Researcher: The surface this binder covers on the TnpV protein of an Oscillospiraceae bacterium is a helical stretch with aromatic, small and charged side chains, plus a phenylalanine from a loop. The binder is a helical miniprotein of 78 residues.

Target: MLVRNNLTYTEIDGINYPDFEEGKTPPKPIGQWGRRHAFYLKEFNYPKYFKLLCTSDMYDYLELVNEEATELYDRLIEQYKKKQGVTEKLKAKDMMEWVGRMNNIHNQVTDVVYDQIIFVDEAIKQEHFEYYQRYKGALKPGEEPNFKAFARFEKKEERKRQKALEKKEAQNGRYS

Starting binder: MLKELRKKFIELVREANDDEMLEVIKIFDRIKDPEDKEFKAKARRIVEANGIDPDLSDQDLAMALAYLVLKKSAEEEQ

Predicted structure:
Amino acid sequence: MLVRNNLTYTEIDGINYPDFEEGKTPPKPIGQWGRRHAFYLKEFNYPKYFKLLCTSDMYDYLELVNEEATELYDRLIEQYKKKQGVTEKLKAKDMMEWVGRMNNIHNQVTDVVYDQIIFVDEAIKQEHFEYYQRYKGALKPGEEPNFKAFARFEKKEERKRQKALEKKEAQNGRYS
Amino acid sequence: MLKELRKKFIELVREANDDEMLEVIKIFDRIKDPEDKEFKAKARRIVEANGIDPDLSDQDLAMALAYLVLKKSAEEEQ
């Protein structure tokens, strides 16, 4: 479907994707963290926002941002609960206190995720994003990305890179 | 033809600095502007003069023109 001014974009959850490839099926919706980062880039780093649109990297980039933010959020929630003694025993003993502490923890962790991932120009390091693109490119048709599988893929690729570098350095030292 | 042009455009965009990206953004904005019909006509003449079929959608026309601008910018840095 063409946009009204002859430029074509596909809008998914309020984010416009340029249609450089005809007839592509819309992907799964991007989660809230990814959408919030997109709005940050559009408002405060429009050149990067537009670059991601031009290269057709926006969906994959925001998908990864969303997963990284979700992982950090979930991990920090558990860390803050342990540090502040927010347990199931507390919930059973004093529900009102438990709710108050949980609300404070959610707010504190939300602020940390905003500061570290969402309101920054480089939410994902370029090398990390490139590994993600390689991972997705290796998936079979119809296979959905799995974030734990990606983590293992990246570790394997980094280990291969380190081994190749060590072999090259050993060869150079023998012939110097 | 358009597939290869798009590939080359993307390669140049990946290496573009912020000032170059601002030029690209201006091109897409002006092609999008229905009140700026002269710019679109000029863009078609420029792409045709450079061996690109000017019978393009607005999006492909903007891409083709942006490609030529980025290509010239890269050549001048040589």

Modeller: Binder helices 1 and 2 meet the target between its Tyr46 and Asp57, while helices 1 and 4 reach its Phe20. Every structure and binding outcome here is computed rather than measured.

Researcher: The first round pairs D18M with K40F. Binder Asp18 grazes target Pro47, and binder Lys40 has no lasting contact. Is the predicted effect on affinity enhancing, neutral or detrimental?

Modeller: Detrimental, so the start remains the running best. The new methionine rests on target Pro47, but the binder shifts and its Met21 leaves target Phe50. That loss may matter, though neither replacement can be blamed alone.

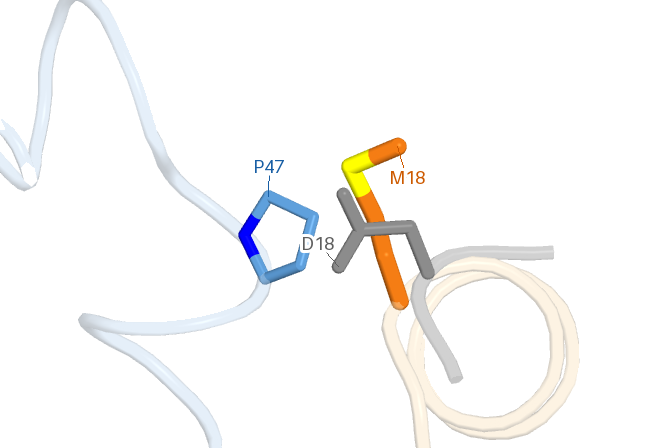
D18M beside target Pro47, with the old side chain gray, the new one orange and the target blue. Here and below, any dashes link polar atoms that lie close in one sampled model; some don't hold up in repeat predictions, and the text doesn't count them.

Researcher: Binder Ile25, in helix 2, lies against target Tyr46 and Phe50. Could I25L cost some grip?

Modeller: Yes, the predicted grip loosens greatly. Leucine meets both rings, but the pose moves. I infer that this aromatic surface is sensitive to side-chain shape, since the two residues differ only in branching.

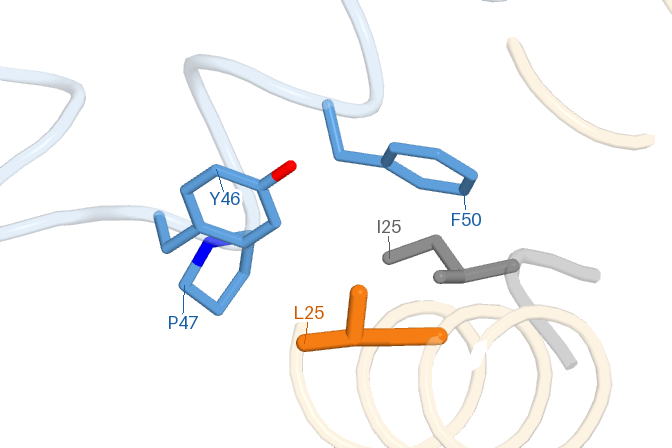
I25L with target Tyr46, Pro47 and Phe50.

Researcher: Binder Phe9, in helix 1, covers target Cys54. Is binding better after F9M, or not?

Modeller: It's predicted to be far worse. No reliable placement emerges, so there are no new contacts to read. Perhaps a flexible methionine cannot substitute for a broad, rigid ring over the cysteine.

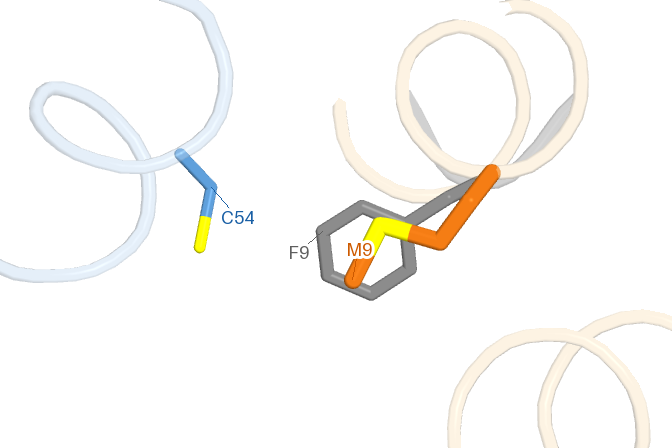
F9M near target Cys54.

Researcher: Now I25T with F28H. Binder Ile25 touches target Tyr46 and Phe50, and binder Phe28 also meets that phenylalanine. Is modelled binding increased, decreased or unchanged?

Modeller: Decreased. Both new residues keep those partners, and the repositioned binder even adds contacts elsewhere. More polar side chains probably suit the aromatic patch less well, although their separate effects are unknown.

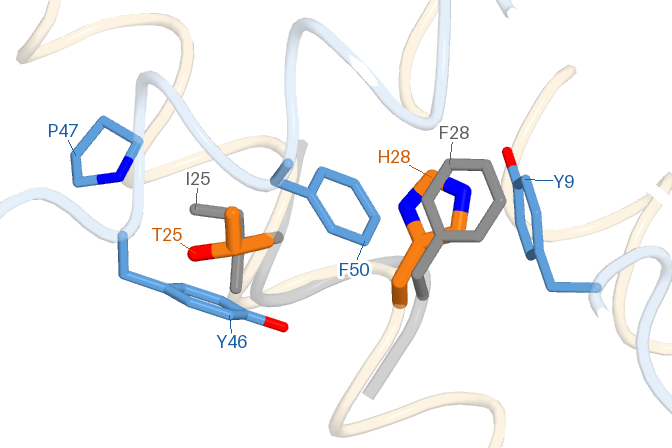
I25T and F28H with target Tyr9, Tyr46, Pro47 and Phe50.

Researcher: Binder Val13, in helix 1, sits against target Lys51, Cys54 and Thr55. Does V13A make a worse binder than the running best?

Modeller: No, it is predicted to bind better, and V13A is carried forward. Alanine only brushes those residues, while the binder resettles and brings its Met21 onto target Pro47. A smaller side chain may let the helices seat more comfortably.

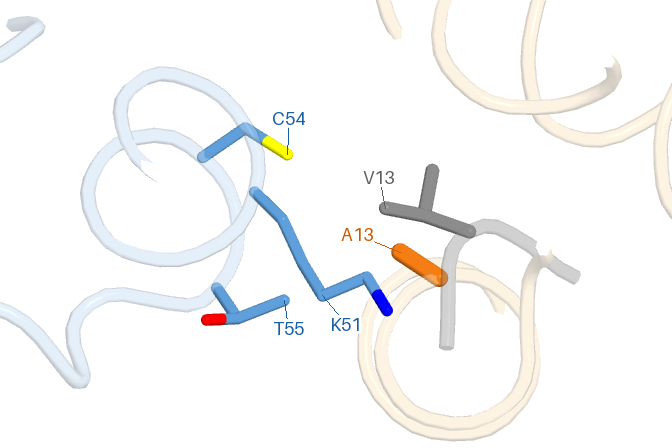
V13A facing target Lys51, Cys54 and Thr55.

Researcher: Binder Lys32, in helix 2, just reaches target Tyr9. Would K32L count as affinity-maturing?

Modeller: No, it erodes predicted affinity. Leucine leans on target Leu7, and binder Gln59 gains a hydrogen bond to the backbone of target Asp19. These contacts don't explain the decline.

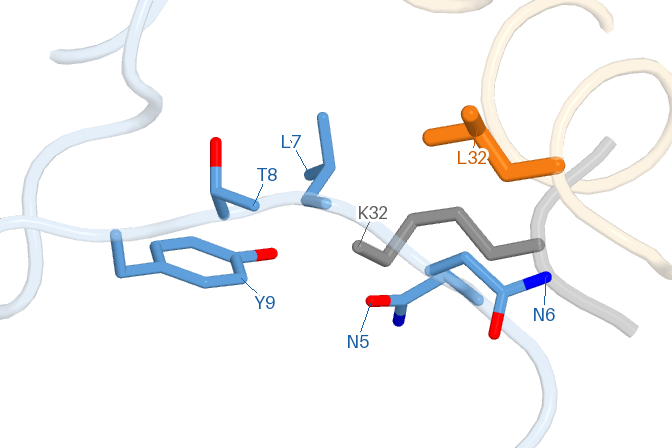
K32L beside the target stretch from Asn5 to Tyr9.

Researcher: Binder Arg6, in helix 1, lies on target Phe20 and hydrogen-bonds to the target's Ser56 and Cys54 backbone. Is R6S enhancing, neutral or detrimental?

Modeller: Strongly detrimental to computed affinity. Serine merely skims target Glu21. It is probably too short to do what arginine does, covering a ring while donating hydrogen bonds to a separate part of the target chain.

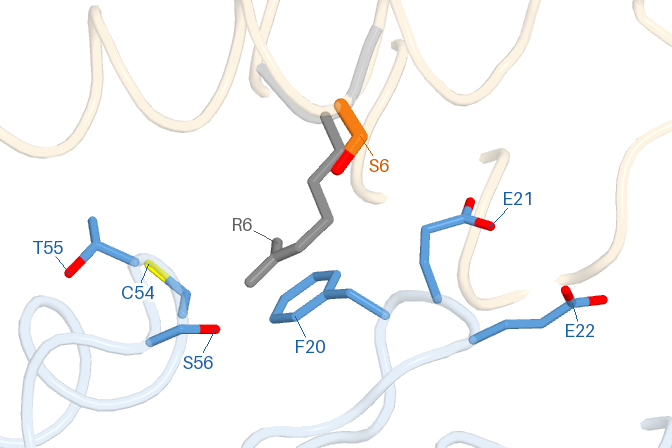
R6S with target Phe20, Glu21, Cys54 and Ser56.

Researcher: Back to binder Ile25, on target Tyr46 and Phe50. Could I25V weaken the binder's hold?

Modeller: Yes, the modelled hold is much weaker. Valine still touches both rings, but the binder moves and its Leu22 comes off target Pro47. Valine keeps isoleucine's branching and is a carbon shorter, so reach seems to matter as well as shape.

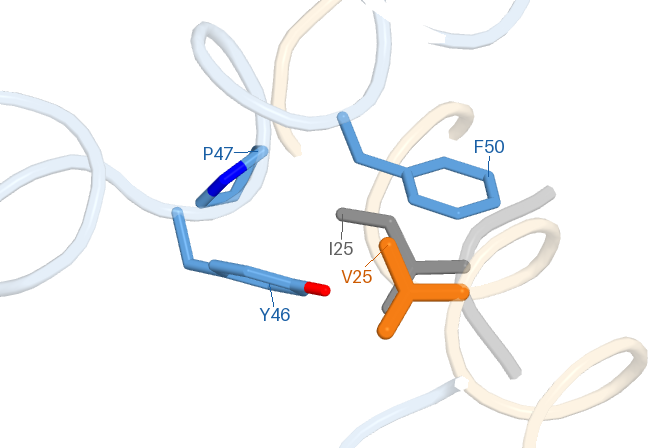
I25V against target Tyr46, Pro47 and Phe50.

Researcher: This round combines F9A and I10F. Binder Phe9 meets target Cys54, and binder Ile10 meets target Thr55. Is binding better, or not?

Modeller: Not better. The prediction is far worse, with no trustworthy pose. Losing the ring at binder position 9 would fit the F9M result, but the added ring next door could also contribute.

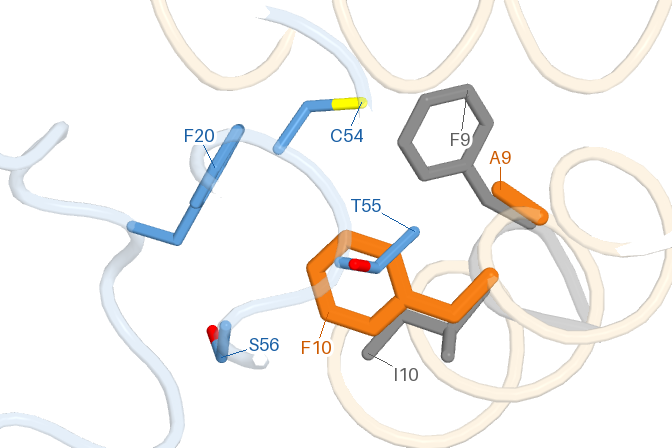
F9A and I10F laid onto the earlier design's pose, with target Phe20, Cys54, Thr55 and Ser56.

Researcher: Take I10Y alone, replacing the binder isoleucine that rests on target Thr55. Is binding increased, decreased or unchanged?

Modeller: Sharply decreased, by prediction. Yet tyrosine contacts target Thr55 and Ser56, hydrogen-bonding to the latter, and binder Arg14 bonds to the backbone of target Thr55. The contacts don't account for the loss; a bulky, rigid ring may be hard to accommodate here.

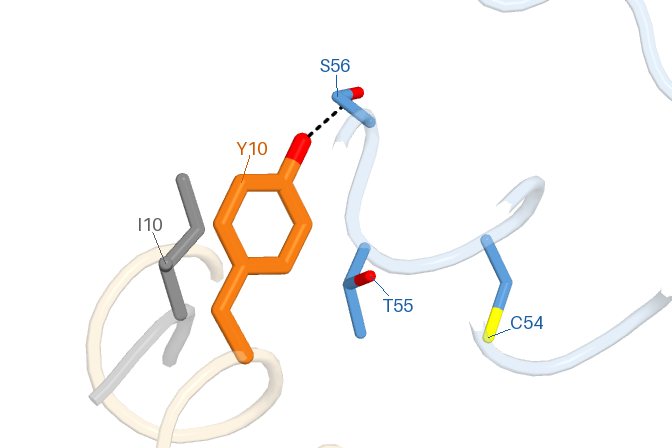
I10Y near target Cys54, Thr55 and Ser56.

Researcher: R6D replaces the binder arginine that spans target Phe20, Cys54 and Ser56. Is the result a worse binder than the running best?

Modeller: Yes, it is expected to bind far worse. Aspartate finds no stable partner and the pose changes. Since neutral serine also fared badly, losing arginine's reach and hydrogen bonds may be explanation enough, without invoking the reversed charge.

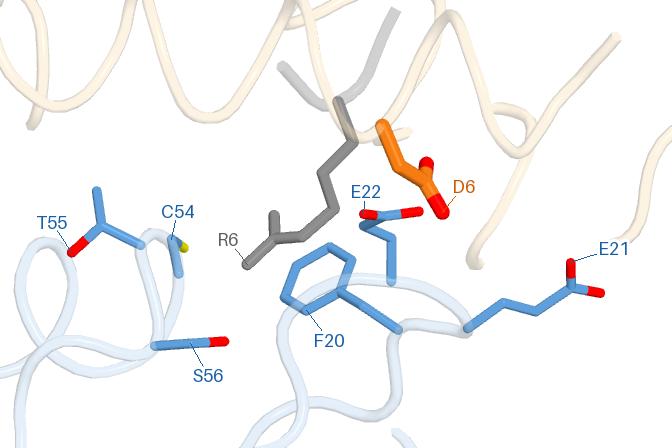
R6D with target Phe20 to Glu22 and Cys54 to Ser56.

Researcher: In the running best, binder Phe28 touches target Phe20 and Phe50. Would F28Y mature affinity?

Modeller: No, predicted affinity stays about flat, and the replacement isn't kept. Tyrosine holds on to target Phe50 and trades target Phe20 for Leu7. The retained ring probably does much the same job.

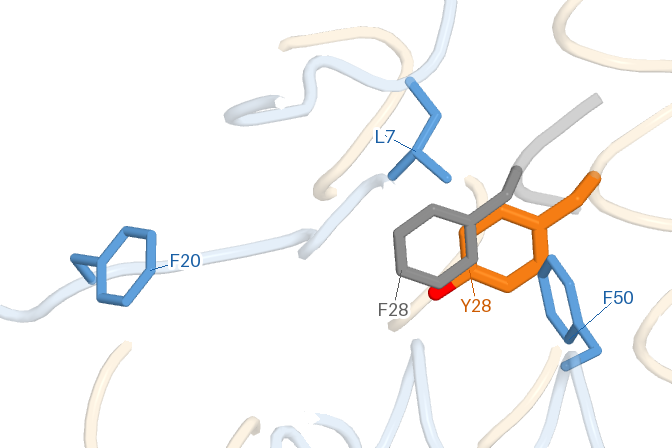
F28Y among target Leu7, Phe20 and Phe50.

Researcher: Next are F9Y and S57D. Binder Phe9 sits on target Cys54, while binder Ser57, in a loop, has no regular partner. Enhancing, neutral or detrimental?

Modeller: Severely detrimental to modelled affinity. Tyrosine still covers the cysteine and the aspartate stays unengaged, but the binder shifts and its Met21 loses target Pro47. The extra hydroxyl may disturb a close fit, though the loop replacement can't be excluded.

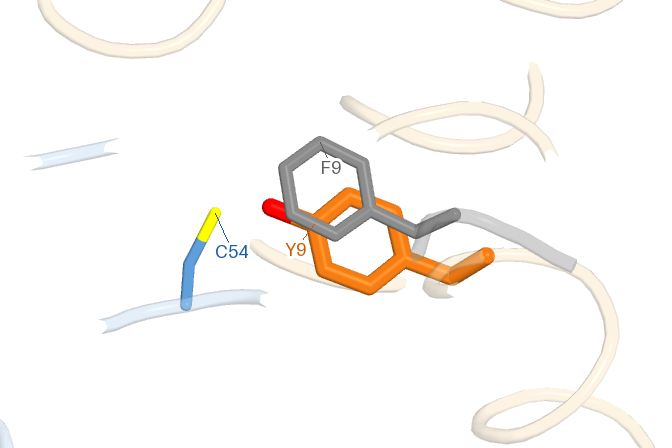
F9Y beside target Cys54.

Researcher: Now M1G with I10K. Binder Met1 makes no consistent contact, and binder Ile10 rests on target Thr55. Could the pair cost some grip?

Modeller: No, the predicted grip tightens, and both join V13A in the running best. Lysine keeps target Thr55, reaches target Phe20 and hydrogen-bonds to target Ser56. In the adjusted pose, binder Arg14 bonds to the backbone of target Thr55, while the glycine stays unengaged. Tyrosine produced those hydrogen bonds too, so lysine's slim, flexible chain may be the difference, although its effect isn't separated from that of M1G.

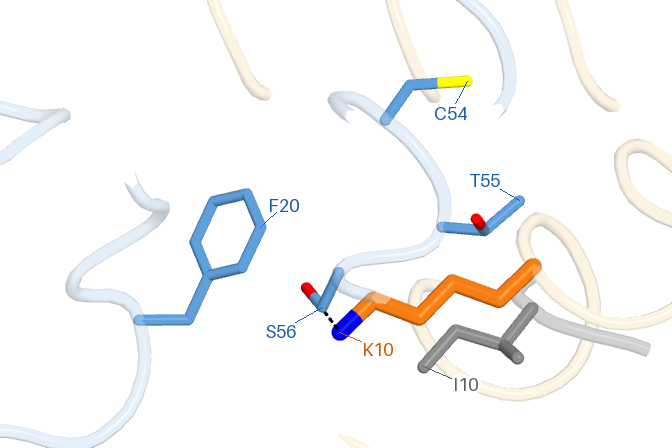
I10K with target Phe20, Cys54, Thr55 and Ser56.

Researcher: Consider F9S with D18Y. Binder Phe9 covers target Cys54, and binder Asp18 now rests against target Pro47. Is binding better, or not?

Modeller: It's computed to be much worse. Tyrosine stays on the proline, but serine has no dependable target contact. Despite contacts gained elsewhere, uncovering the cysteine is a plausible cause, consistent with the other replacements of binder Phe9 but not isolated here.

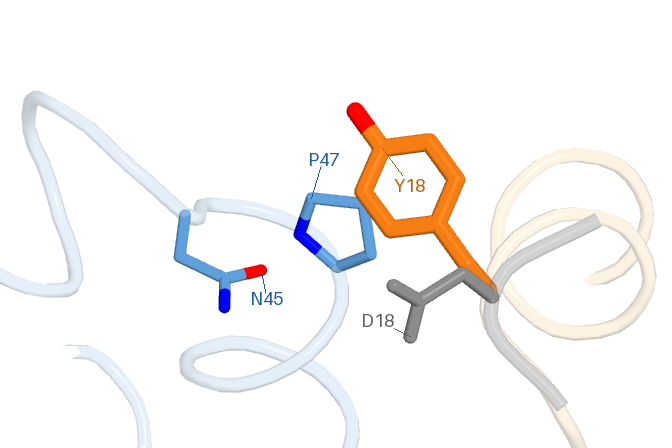
D18Y near target Asn45 and Pro47.

Researcher: Binder Gln59, in helix 4, lies against target Tyr9 and Phe20 and hydrogen-bonds to that tyrosine. Does Q59G leave binding increased, decreased or unchanged?

Modeller: Essentially unchanged in the prediction, so glutamine stays. Glycine gives up those contacts and only grazes target Leu7. They apparently add little, perhaps because a hydrogen bond to the target merely replaces one to water.

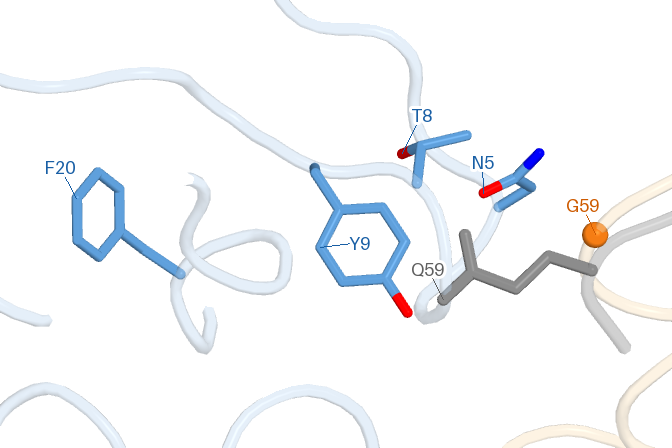
Q59G with target Asn5, Thr8, Tyr9 and Phe20.

Researcher: D29N and D60N neutralize binder aspartates in helices 2 and 4, neither in sustained contact with the target. Is this a worse binder than the running best?

Modeller: Yes, it's predicted to bind worse. The asparagines brush target Ile15 and Phe20, respectively. Binder Met63 gains target Phe20 while binder Lys10 loses it. That exchange or the altered charge might be responsible, but the contacts don't settle it.

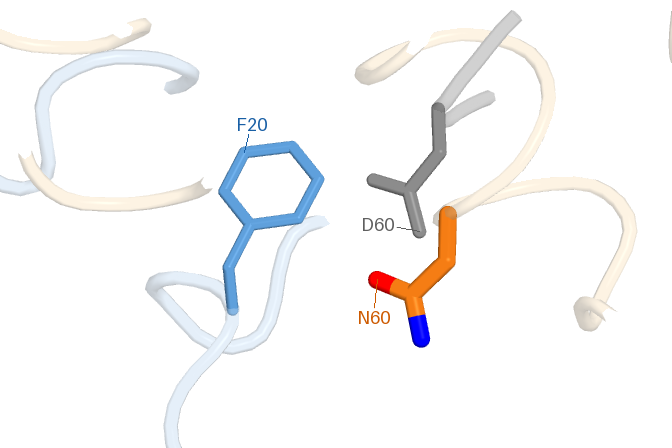
D60N beside target Phe20.

Researcher: Binder Leu22 touches target Pro47, and binder Phe28 touches target Phe50. Would L22F with F28V be affinity-maturing?

Modeller: No, computed affinity erodes. Both positions keep their partners, and valine adds target Ile15, but the binder moves and its Lys10 and Gln59 both leave target Phe20. Redistributing bulk along helix 2 may unseat the other helices; neither replacement is tested alone.

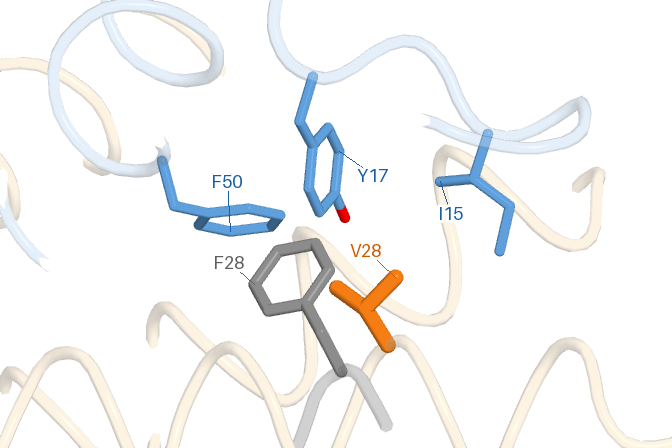
F28V with target Ile15, Tyr17 and Phe50.

Researcher: Which design is best overall?

Modeller: The one carrying M1G, I10K and V13A. It is predicted to bind far better than the start, with a confidently modelled interface.

Final binder: GLKELRKKFKELAREANDDEMLEVIKIFDRIKDPEDKEFKAKARRIVEANGIDPDLSDQDLAMALAYLVLKKSAEEEQ

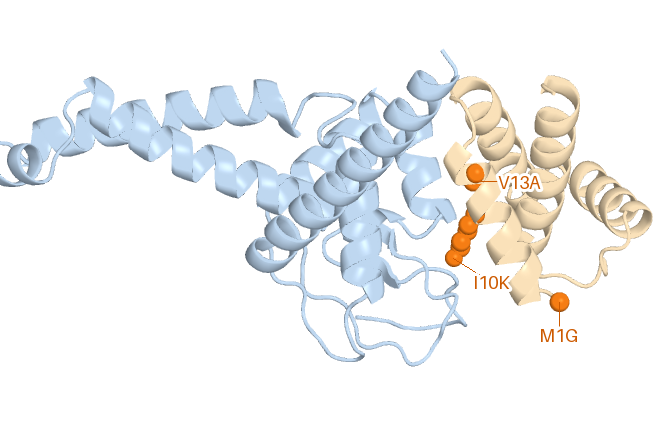
The whole final complex, with the target pale blue, the binder pale orange and side chains that differ from the start as orange spheres.

Researcher: So what does this target want from a binder?

Modeller: On binder helix 1, the predictions favor Arg6 reaching target Phe20, Phe9 covering target Cys54, and a small alanine at position 13. Binder position 10 appears to suit a flexible lysine that spans target Phe20, Thr55 and Ser56. Binder Arg14 forms a salt bridge with target Asp57, though no replacement tests its worth.

On binder helix 2, they favor nonpolar cover for target Tyr46, Pro47 and Phe50, with isoleucine specifically at binder position 25 and either phenylalanine or tyrosine at 28. Binder Gln59 looks dispensable.

They argue against short side chains at binder position 6, any of the tried substitutes for its Phe9, an aromatic ring at 10, and even conservative replacements at 25. Extra contacts alone are a poor guide: several designs gain them and lose predicted affinity, while trimming binder Val13 improves it.